# Nanobody variants against a bacterial head-tail adaptor protein

The target is a bacterial head-tail adaptor protein.

Target sequence: MIRKKAQTYNDGTLKIYSVGNVSAPGDMPKDGLTLKETLRYHERTVGNQRYYVAMQAGAKVDAVLRCPLRRDVSAQDVAIPNDGKQYRITRVQYPEDAEPPSMDLTLERVTQNYELA

Starting nanobody sequence: EVQLVESGGGLVQPGGSLRLSCAASGFTVSDYKMSWVRQAPGKGLEWVAVIMPDDGETDYVDSVKGRFTISRDNAKKSLYLQMNSLRAEDTAVYYCARIAKKETAYDLEAIDVRGQGTLVTVSS

The predicted pose of the binder on its target:
């Protein structure tokens, strides 16, 4: 039996942002990105389960990234991995068998980019 | 010099099997997301299968799940696609593809190297 290797995050670095209103008082509403976390990641396969759950909710899955566990990351946050593209985090999952503790972020490509603050 | 060369295509009857091979040179196959993509006559490129770097996790487009198996042999610098229970709609030119390291696995624009393709025709 080959010993299972510890989880690594060798595919790159992603930045995770909260989305919030950055408009000045009296201006039109404007959503912007505030940096929350910078994490390394490993890209996972999407798999049948995530695909079918997303389809039933009328969504699609463009990527799944595994990162070190962080408690301040939530659905609705925006992630920018190494490709420089913006994705909405639609689901955060916590695999029970990963060492060190990890989270899987399900990503959907945004249709229009947010402004970076 | 990075190259990918596909082989193993041909004419096969529905229900038959083929094994496609991809010889890679100039890089370590297990360091990259590797993919098979196909282009049916008159259609655009379709992602078929992917194998992830290192851990070798695999995924497939729904239409081929249970019928196709992607695999790699790092010692032989090769990628394979075993295709079983072939159907007429599987007729296409199949390409072995390397995904650029910074890009995500499912984005067809992420392909930085692919071969010339090998034709698979499934016809009764």
């Amino acid at each position: 039996m080959i010993r299972k290797k510890a989880q690594t995050y060798n595919d790159g670095t992603l930045k995770i942002y909260s989305v919030g209103n950055v408009s000045a008082p009296g201006d039109m509403p404007k959503d912007g990105l505030t940096l929350k976390e910078t994490l390394r990641y490993h890209e996972r396969t999407v798999g049948n389960q995530r695909y079918y759950v997303a389809m039933q909710a009328g969504a699609k899955v463009d990527a799944v990234l595994r990162c070190p566990l962080r408690r301040d990351v939530s659905a609705q946050d925006v992630a920018i991995p190494n490709d420089g593209k913006q994705y909405r985090i639609t689901r955060v999952q916590y695999p029970e068998d990963a060492e060190p503790p990890s989270m899987d972020l399900t990503l959907e490509r945004v249709t229009q980019n947010y402004e970076l603050a | 010099e990075v190259q990918l060369v596909e082989s193993g295509g041909g004419l096969v009857q529905p229900g038959g099997s083929l094994r496609l091979s991809c010889a890679a040179s100039g890089f370590t196959v297990s360091d990259y997301k590797m993919s098979w993509v196909r282009q049916a006559p008159g259609k655009g490129l379709e992602w078929v299968a992917v194998i992830m770097p290192d851990d070798g996790e695999t995924d497939y487009v729904d239409s081929v799940k249970g019928r196709f198996t992607i695999s790699r042999d790092n010692a032989k610098k090769s990628l394979y696609l075993q295709m079983n229970s072939l159907r007429a709609e599987d007729t296409a030119v199949y390409y072995c593809a390397r995904i650029a390291k910074k890009e995500t696995a499912y984005d067809l624009e992420a392909i930085d190297v692919r071969g010339q393709g090998t034709l698979v025709t499934v016809s009764s």

All structures and binding outcomes here are computed predictions, and none has been measured.

## The loops facing target His42, Glu43 and Ala63

Trial 1. What does mutating the binder's lysine 33 to asparagine do (numbering sequentially along each chain)?

Prediction: The variant scores far below the starting design, which remains the running best. Binder Lys33, in CDR1, forms a salt bridge with target Glu43. Asparagine is shorter and neutral, and the variant has no reliable placement on the target, probably because that charge pairing is gone.

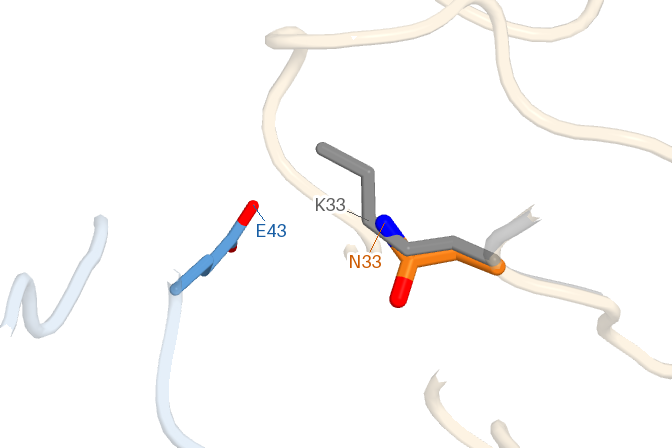
Lysine 33 to asparagine, overlaid on the earlier pose near target Glu43, with the old side chain gray, the new one orange and the target blue. Each close-up shows one of several predicted models, with close polar atoms joined by dashes; only those that persist from model to model count as bonds in the text.

Trial 2. How does aspartate 55 to asparagine, in the binder's CDR2, fare?

Prediction: It ranks far worse than the running best. Binder Asp55 hydrogen-bonds to target His42. Asparagine has nearly the same shape and can also form hydrogen bonds, yet the modelled complex becomes uncertain, suggesting that the negative charge matters.

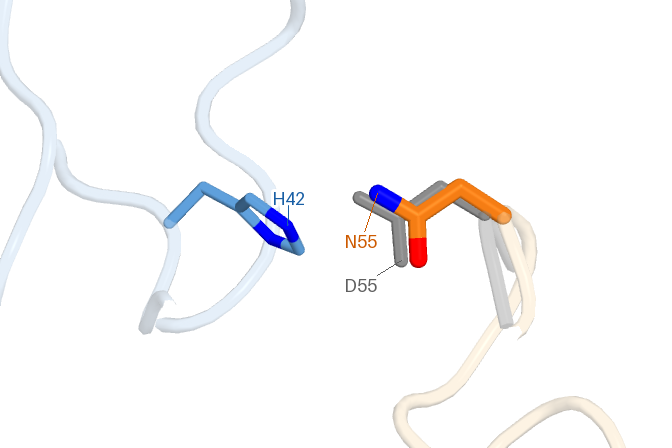
Aspartate 55 to asparagine, overlaid on the earlier pose beside target His42.

Trial 3. What about threonine 104 to tyrosine in the binder's CDR3?

Prediction: The predicted effect is negative. Binder Thr104 rests against target Ala63, a small nonpolar residue in a strand. The tyrosine variant cannot be placed with confidence, so its contacts are unknown. A large, rigid ring may fit this spot poorly.

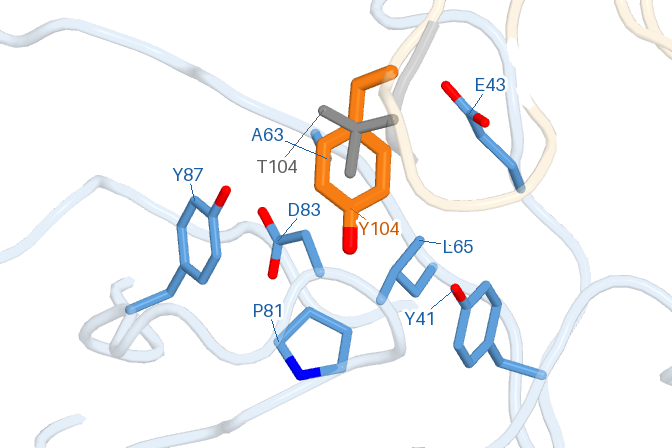
Threonine 104 to tyrosine among target residues including Glu43, Ala63 and Tyr87.

Trial 4. What happens on mutating binder aspartate 55 to tyrosine?

Prediction: This is expected to hurt greatly. A bulky neutral ring replaces the carboxylate that bonds to target His42, and no dependable pose emerges. Since the similarly sized asparagine also does badly in place of aspartate, lost charge is a likelier shared cause than bulk.

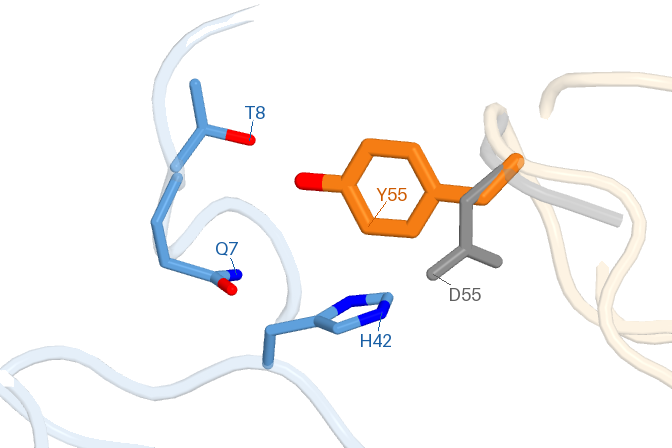
Aspartate 55 to tyrosine, superimposed on the earlier pose near target Gln7, Thr8 and His42.

## Along the target from Glu43 to Gly47

Trial 5. How does aspartate 59 to serine, in the binder's CDR2, compare?

Prediction: It scores below the running best. Binder Asp59 lies against target Thr45 and hydrogen-bonds to the backbone of target Gly47. Serine, shorter and uncharged, may be a poorer partner for that loop, although the variant's position is too uncertain to show this.

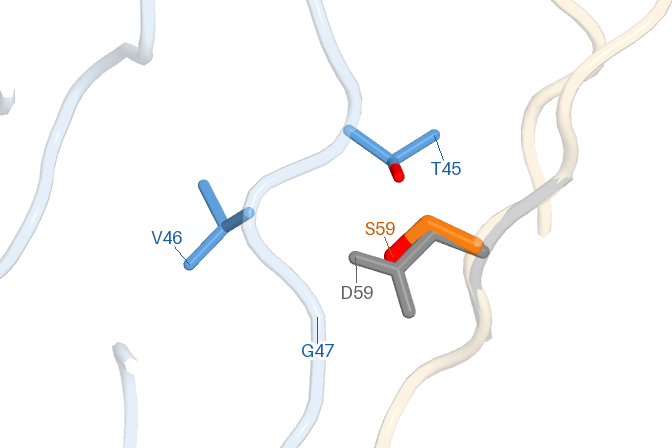
Aspartate 59 to serine, overlaid on the earlier pose with target Thr45, Val46 and Gly47.

Trial 6. What follows from tyrosine 106 to tryptophan in the binder's CDR3?

Prediction: The variant ranks worse. Binder Tyr106 sits against target Val46 and hydrogen-bonds to its backbone. Tryptophan touches target Thr45 and Val46 but lacks that bond.

Neighbouring contacts change too. Binder Thr104 gains contact with target Pro81 and hydrogen bonds to target Asp83. Meanwhile, binder Lys102 leaves target Asn82, binder Ala105 loses its backbone bond to target Glu43, and binder Asp107 loses its salt bridge to target Lys85. The losses appear to outweigh the gains.

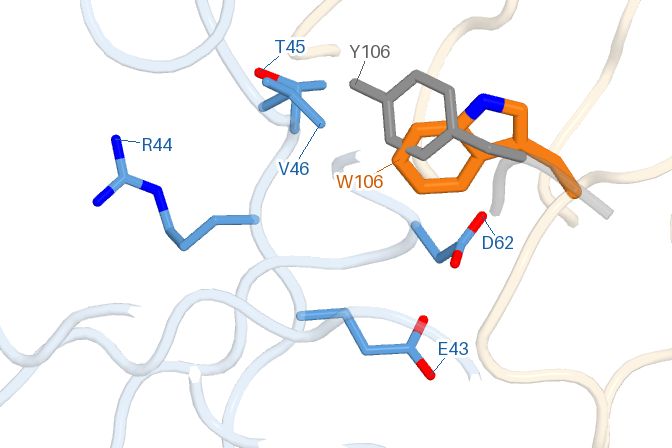
Tyrosine 106 to tryptophan, with target residues including Glu43, Thr45 and Val46.

Trial 7. What is the joint effect of glutamate 57 to tyrosine and alanine 105 to aspartate in the binder?

Prediction: The predicted effect is strongly negative. Binder Glu57, in CDR2, forms a salt bridge with target Arg44 and lies against target Thr45, hydrogen-bonding to its side chain and backbone. In CDR3, the backbone of Ala105 bonds to target Glu43. The double mutant has no trustworthy pose, and this trial cannot divide the blame between the mutations.

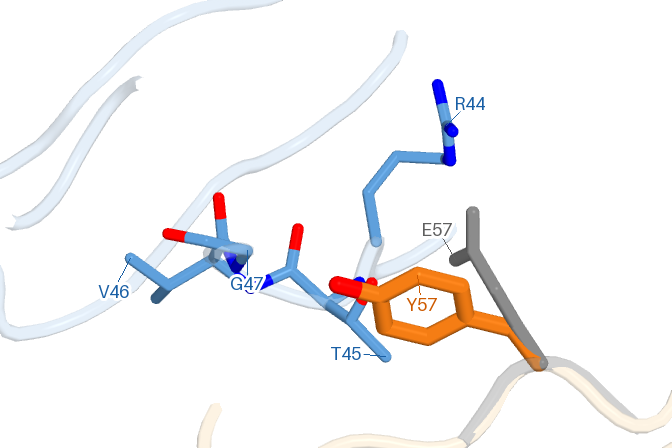
Glutamate 57 to tyrosine, overlaid on the earlier pose along target Arg44 to Gly47.

Trial 8. Where does binder tyrosine 106 to phenylalanine rank?

Prediction: It ranks far worse than the running best. Phenylalanine keeps the ring but lacks the hydroxyl that bonds to the backbone of target Val46, and the binding arrangement becomes unclear. Aromatic contact alone seems insufficient here.

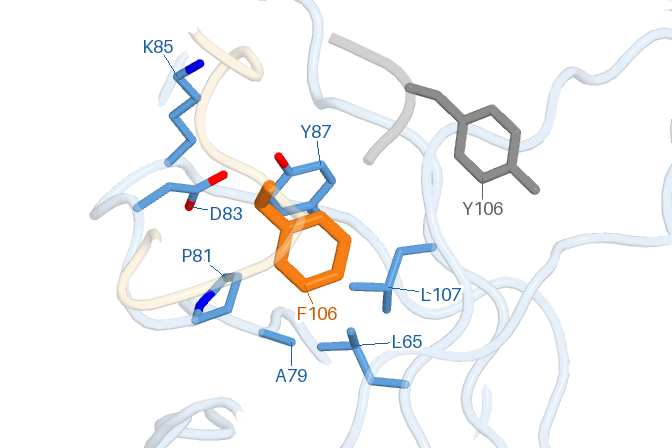
Tyrosine 106 to phenylalanine, superimposed on the earlier pose, with target residues including Asp83, Lys85 and Tyr87.

Trial 9. How does the binder respond to mutating lysine 33 to glutamine?

Prediction: The mutation is expected to hurt badly. Glutamine reaches further than asparagine, but it cannot replace the salt bridge to target Glu43 either, and the complex is again poorly defined. Both results point to a need for positive charge.

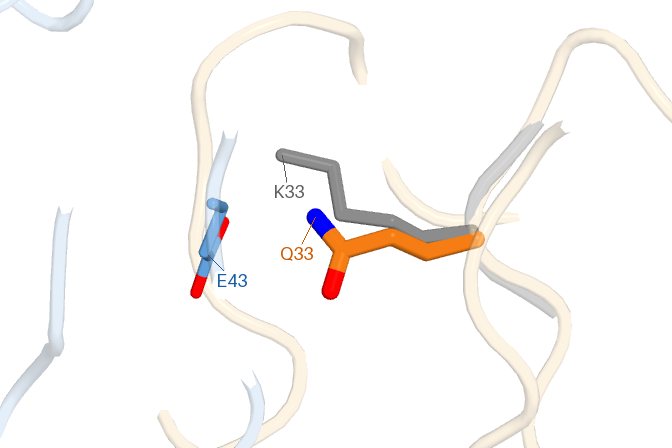
Lysine 33 to glutamine, overlaid on the earlier pose beside target Glu43.

Trial 10. What does binder glutamate 57 to tryptophan do?

Prediction: This variant scores far below the running best. Tryptophan cannot reproduce the carboxylate's salt bridge to target Arg44 and its bonds to target Thr45, and no convincing placement is found. This polar site probably needs an acid, which would also fit trial 7.

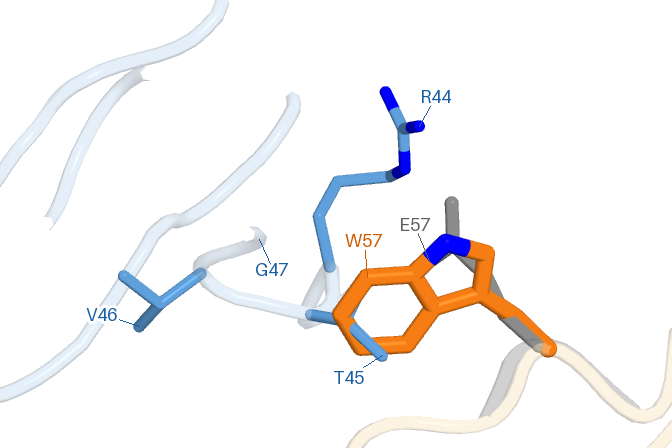
Glutamate 57 to tryptophan, superimposed on the earlier pose along target Arg44 to Gly47.

Trial 11. What about binder tyrosine 106 to serine?

Prediction: The predicted effect is large and negative. Serine has a hydroxyl but is probably too short to reach target Val46 as tyrosine does, and the pose is left in doubt. Taken with tryptophan and phenylalanine, this suggests that the site needs both the ring and the hydroxyl at its tip.

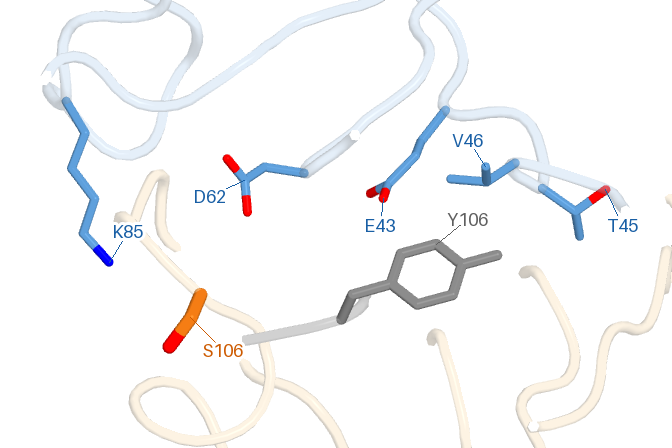
Tyrosine 106 to serine, overlaid on the earlier pose, with target residues including Thr45, Val46 and Asp62.

Trial 12. How does binder aspartate 59 to threonine fare?

Prediction: It ranks far worse, so the starting design is still the running best. Aspartate's contacts with target Thr45 and Gly47 give way to an uncertain interface. As with serine, a neutral hydroxyl seems a poor substitute for a carboxylate. The contacts do not explain why threonine costs more.

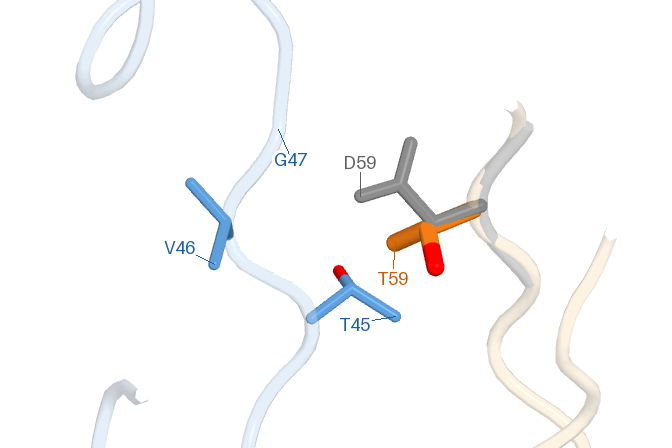
Aspartate 59 to threonine, overlaid on the earlier pose with target Thr45, Val46 and Gly47.

## Binder CDR3 and the target surface beside it

Trial 13. What happens on mutating binder threonine 104 to leucine?

Prediction: The variant scores above the running best and takes its place. Where threonine touches target Ala63, leucine lies against target Glu43 and Tyr87. An aliphatic side chain plausibly suits the aromatic ring and the nonpolar part of the glutamate, without the rigid bulk of the tyrosine in trial 3.

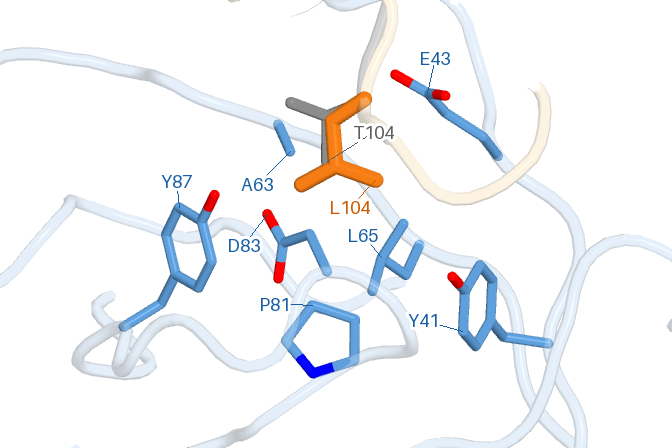
Threonine 104 to leucine among target residues including Glu43, Ala63 and Tyr87.

Trial 14. What do lysine 102 to glycine and leucine 104 to isoleucine do together in the binder?

Prediction: The pair is expected to help, and both mutations are carried forward. Binder Lys102 touches target Asn82 and shares a backbone hydrogen bond with target Asp83, whereas the backbone of Gly102 bonds to target Tyr41. Binder Ile104 keeps the contact with target Glu43 and exchanges target Tyr87 for Ala63.

Binder Lys33 also gains a salt bridge to target Asp11. Glycine's flexibility or isoleucine's branching may let the loop settle differently, but neither mutation can be credited alone.

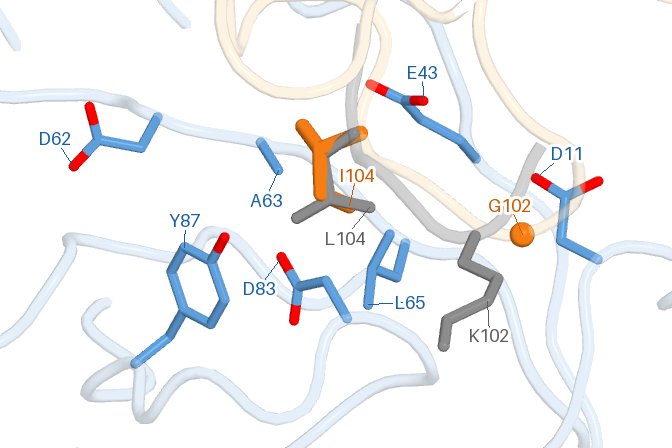
Lysine 102 to glycine and leucine 104 to isoleucine, with target residues including Asp11, Glu43, Ala63 and Asp83.

Trial 15. Where does binder alanine 105 to leucine rank?

Prediction: It scores far below the running best, so alanine stays. Binder Ala105 bonds to target Glu43 through its backbone. Leucine could in principle do the same, yet the variant lacks a reliable pose. Its larger side chain may keep the backbone from approaching closely.

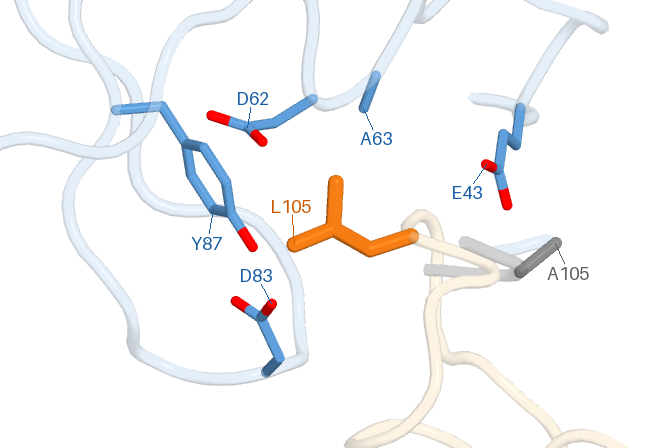
Alanine 105 to leucine, overlaid on the earlier pose, with target residues including Glu43, Asp62 and Ala63.

Trial 16. What follows from binder glycine 102 to asparagine?

Prediction: The predicted effect is negative, and glycine is kept. Asparagine retains the backbone bond to target Tyr41 and adds contact with target Asp11 and Asn82. The nanobody shifts, bringing its framework Trp47 against target Tyr52 and its Asp107 against target Val61. These added contacts do not explain the decline, though the shifted arrangement may fit less well overall.

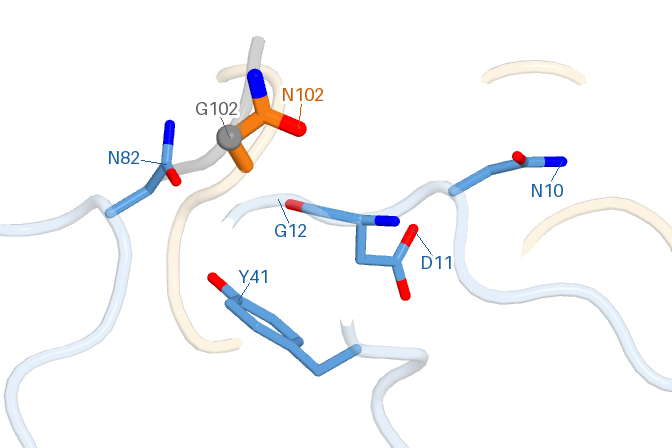
Glycine 102 to asparagine, with target residues including Asp11, Tyr41 and Asn82.

Trial 17. How does binder glutamate 103 to glycine compare?

Prediction: It ranks better and becomes the running best. Binder Glu103 presses against target Asp83, putting negative charges close together, while glycine only grazes target Glu43. Relief of that repulsion is a likely explanation. The gain comes even though binder Glu57 loses its close packing against target Arg44 and binder Gly102 loses its bond to target Tyr41.

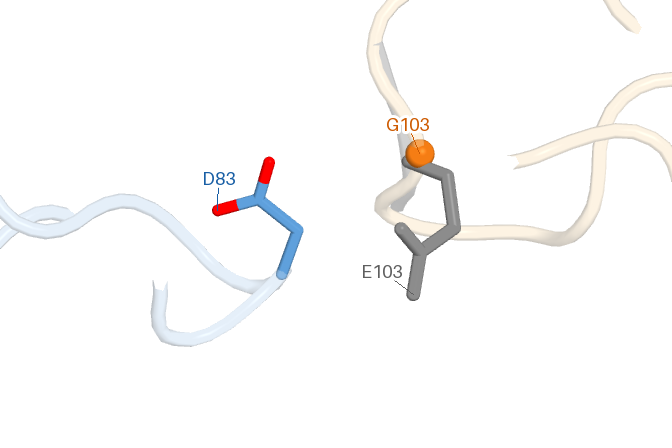
Glutamate 103 to glycine beside target Asp83.

Trial 18. What does binder alanine 105 to lysine do?

Prediction: It is expected to hurt severely and is not kept. Alanine's backbone bond to target Glu43 gives way to a complex that cannot be modelled with confidence. Although a positive charge might seem suited to that acidic neighbour, the lysine and leucine results both suggest there is little room here.

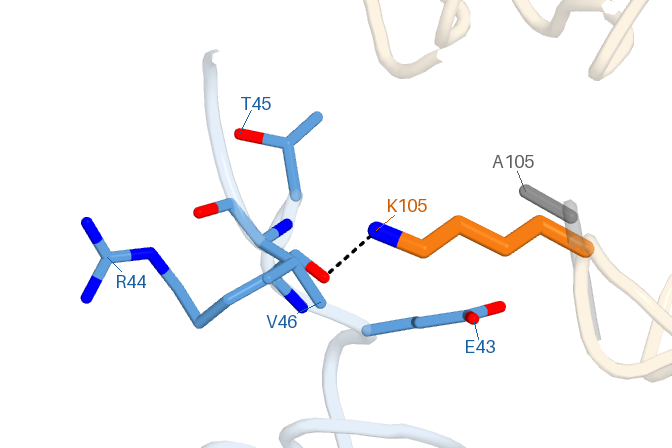
Alanine 105 to lysine, with target Glu43, Arg44, Thr45 and Val46.

## The interface as a whole

The best design overall comes from trial 17 and ranks far better than the start. Relative to the start, it carries lysine 102 to glycine, glutamate 103 to glycine and threonine 104 to isoleucine, all in CDR3.

Final nanobody sequence: EVQLVESGGGLVQPGGSLRLSCAASGFTVSDYKMSWVRQAPGKGLEWVAVIMPDDGETDYVDSVKGRFTISRDNAKKSLYLQMNSLRAEDTAVYYCARIAKGGIAYDLEAIDVRGQGTLVTVSS

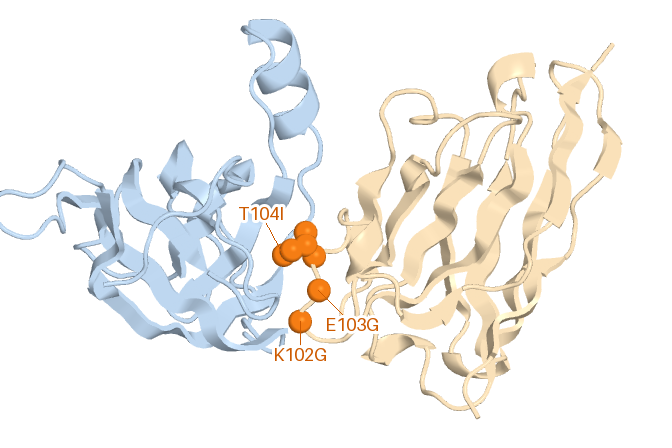
The whole final complex, with the target pale blue, the binder pale orange and side chains that differ from the start as orange spheres.

The predictions favor a binder that meets the target's Glu43 to Gly47 stretch with matched charges and hydrogen bonds. Binder position 33 prefers lysine, which pairs with target Asp11 and Glu43 in the final model. CDR2 prefers acids: in that model binder Asp55 pairs with target Lys5, binder Glu57 with target Arg44, and binder Asp59 with target Arg50. The acids at 57 and 59 also bond to the backbone of the target loop.

In CDR3, the predictions favor glycine at 102 and 103, a branched aliphatic residue at 104 against target Glu43 and its neighbours, a small alanine at 105, and tyrosine at 106 to offer both ring and hydroxyl to target Val46. They weigh against neutral replacements at binder positions 33, 55, 57 and 59, an acid at 103 beside target Asp83, tyrosine at 104, bulk at 105, and loss of either the ring or the hydroxyl at 106.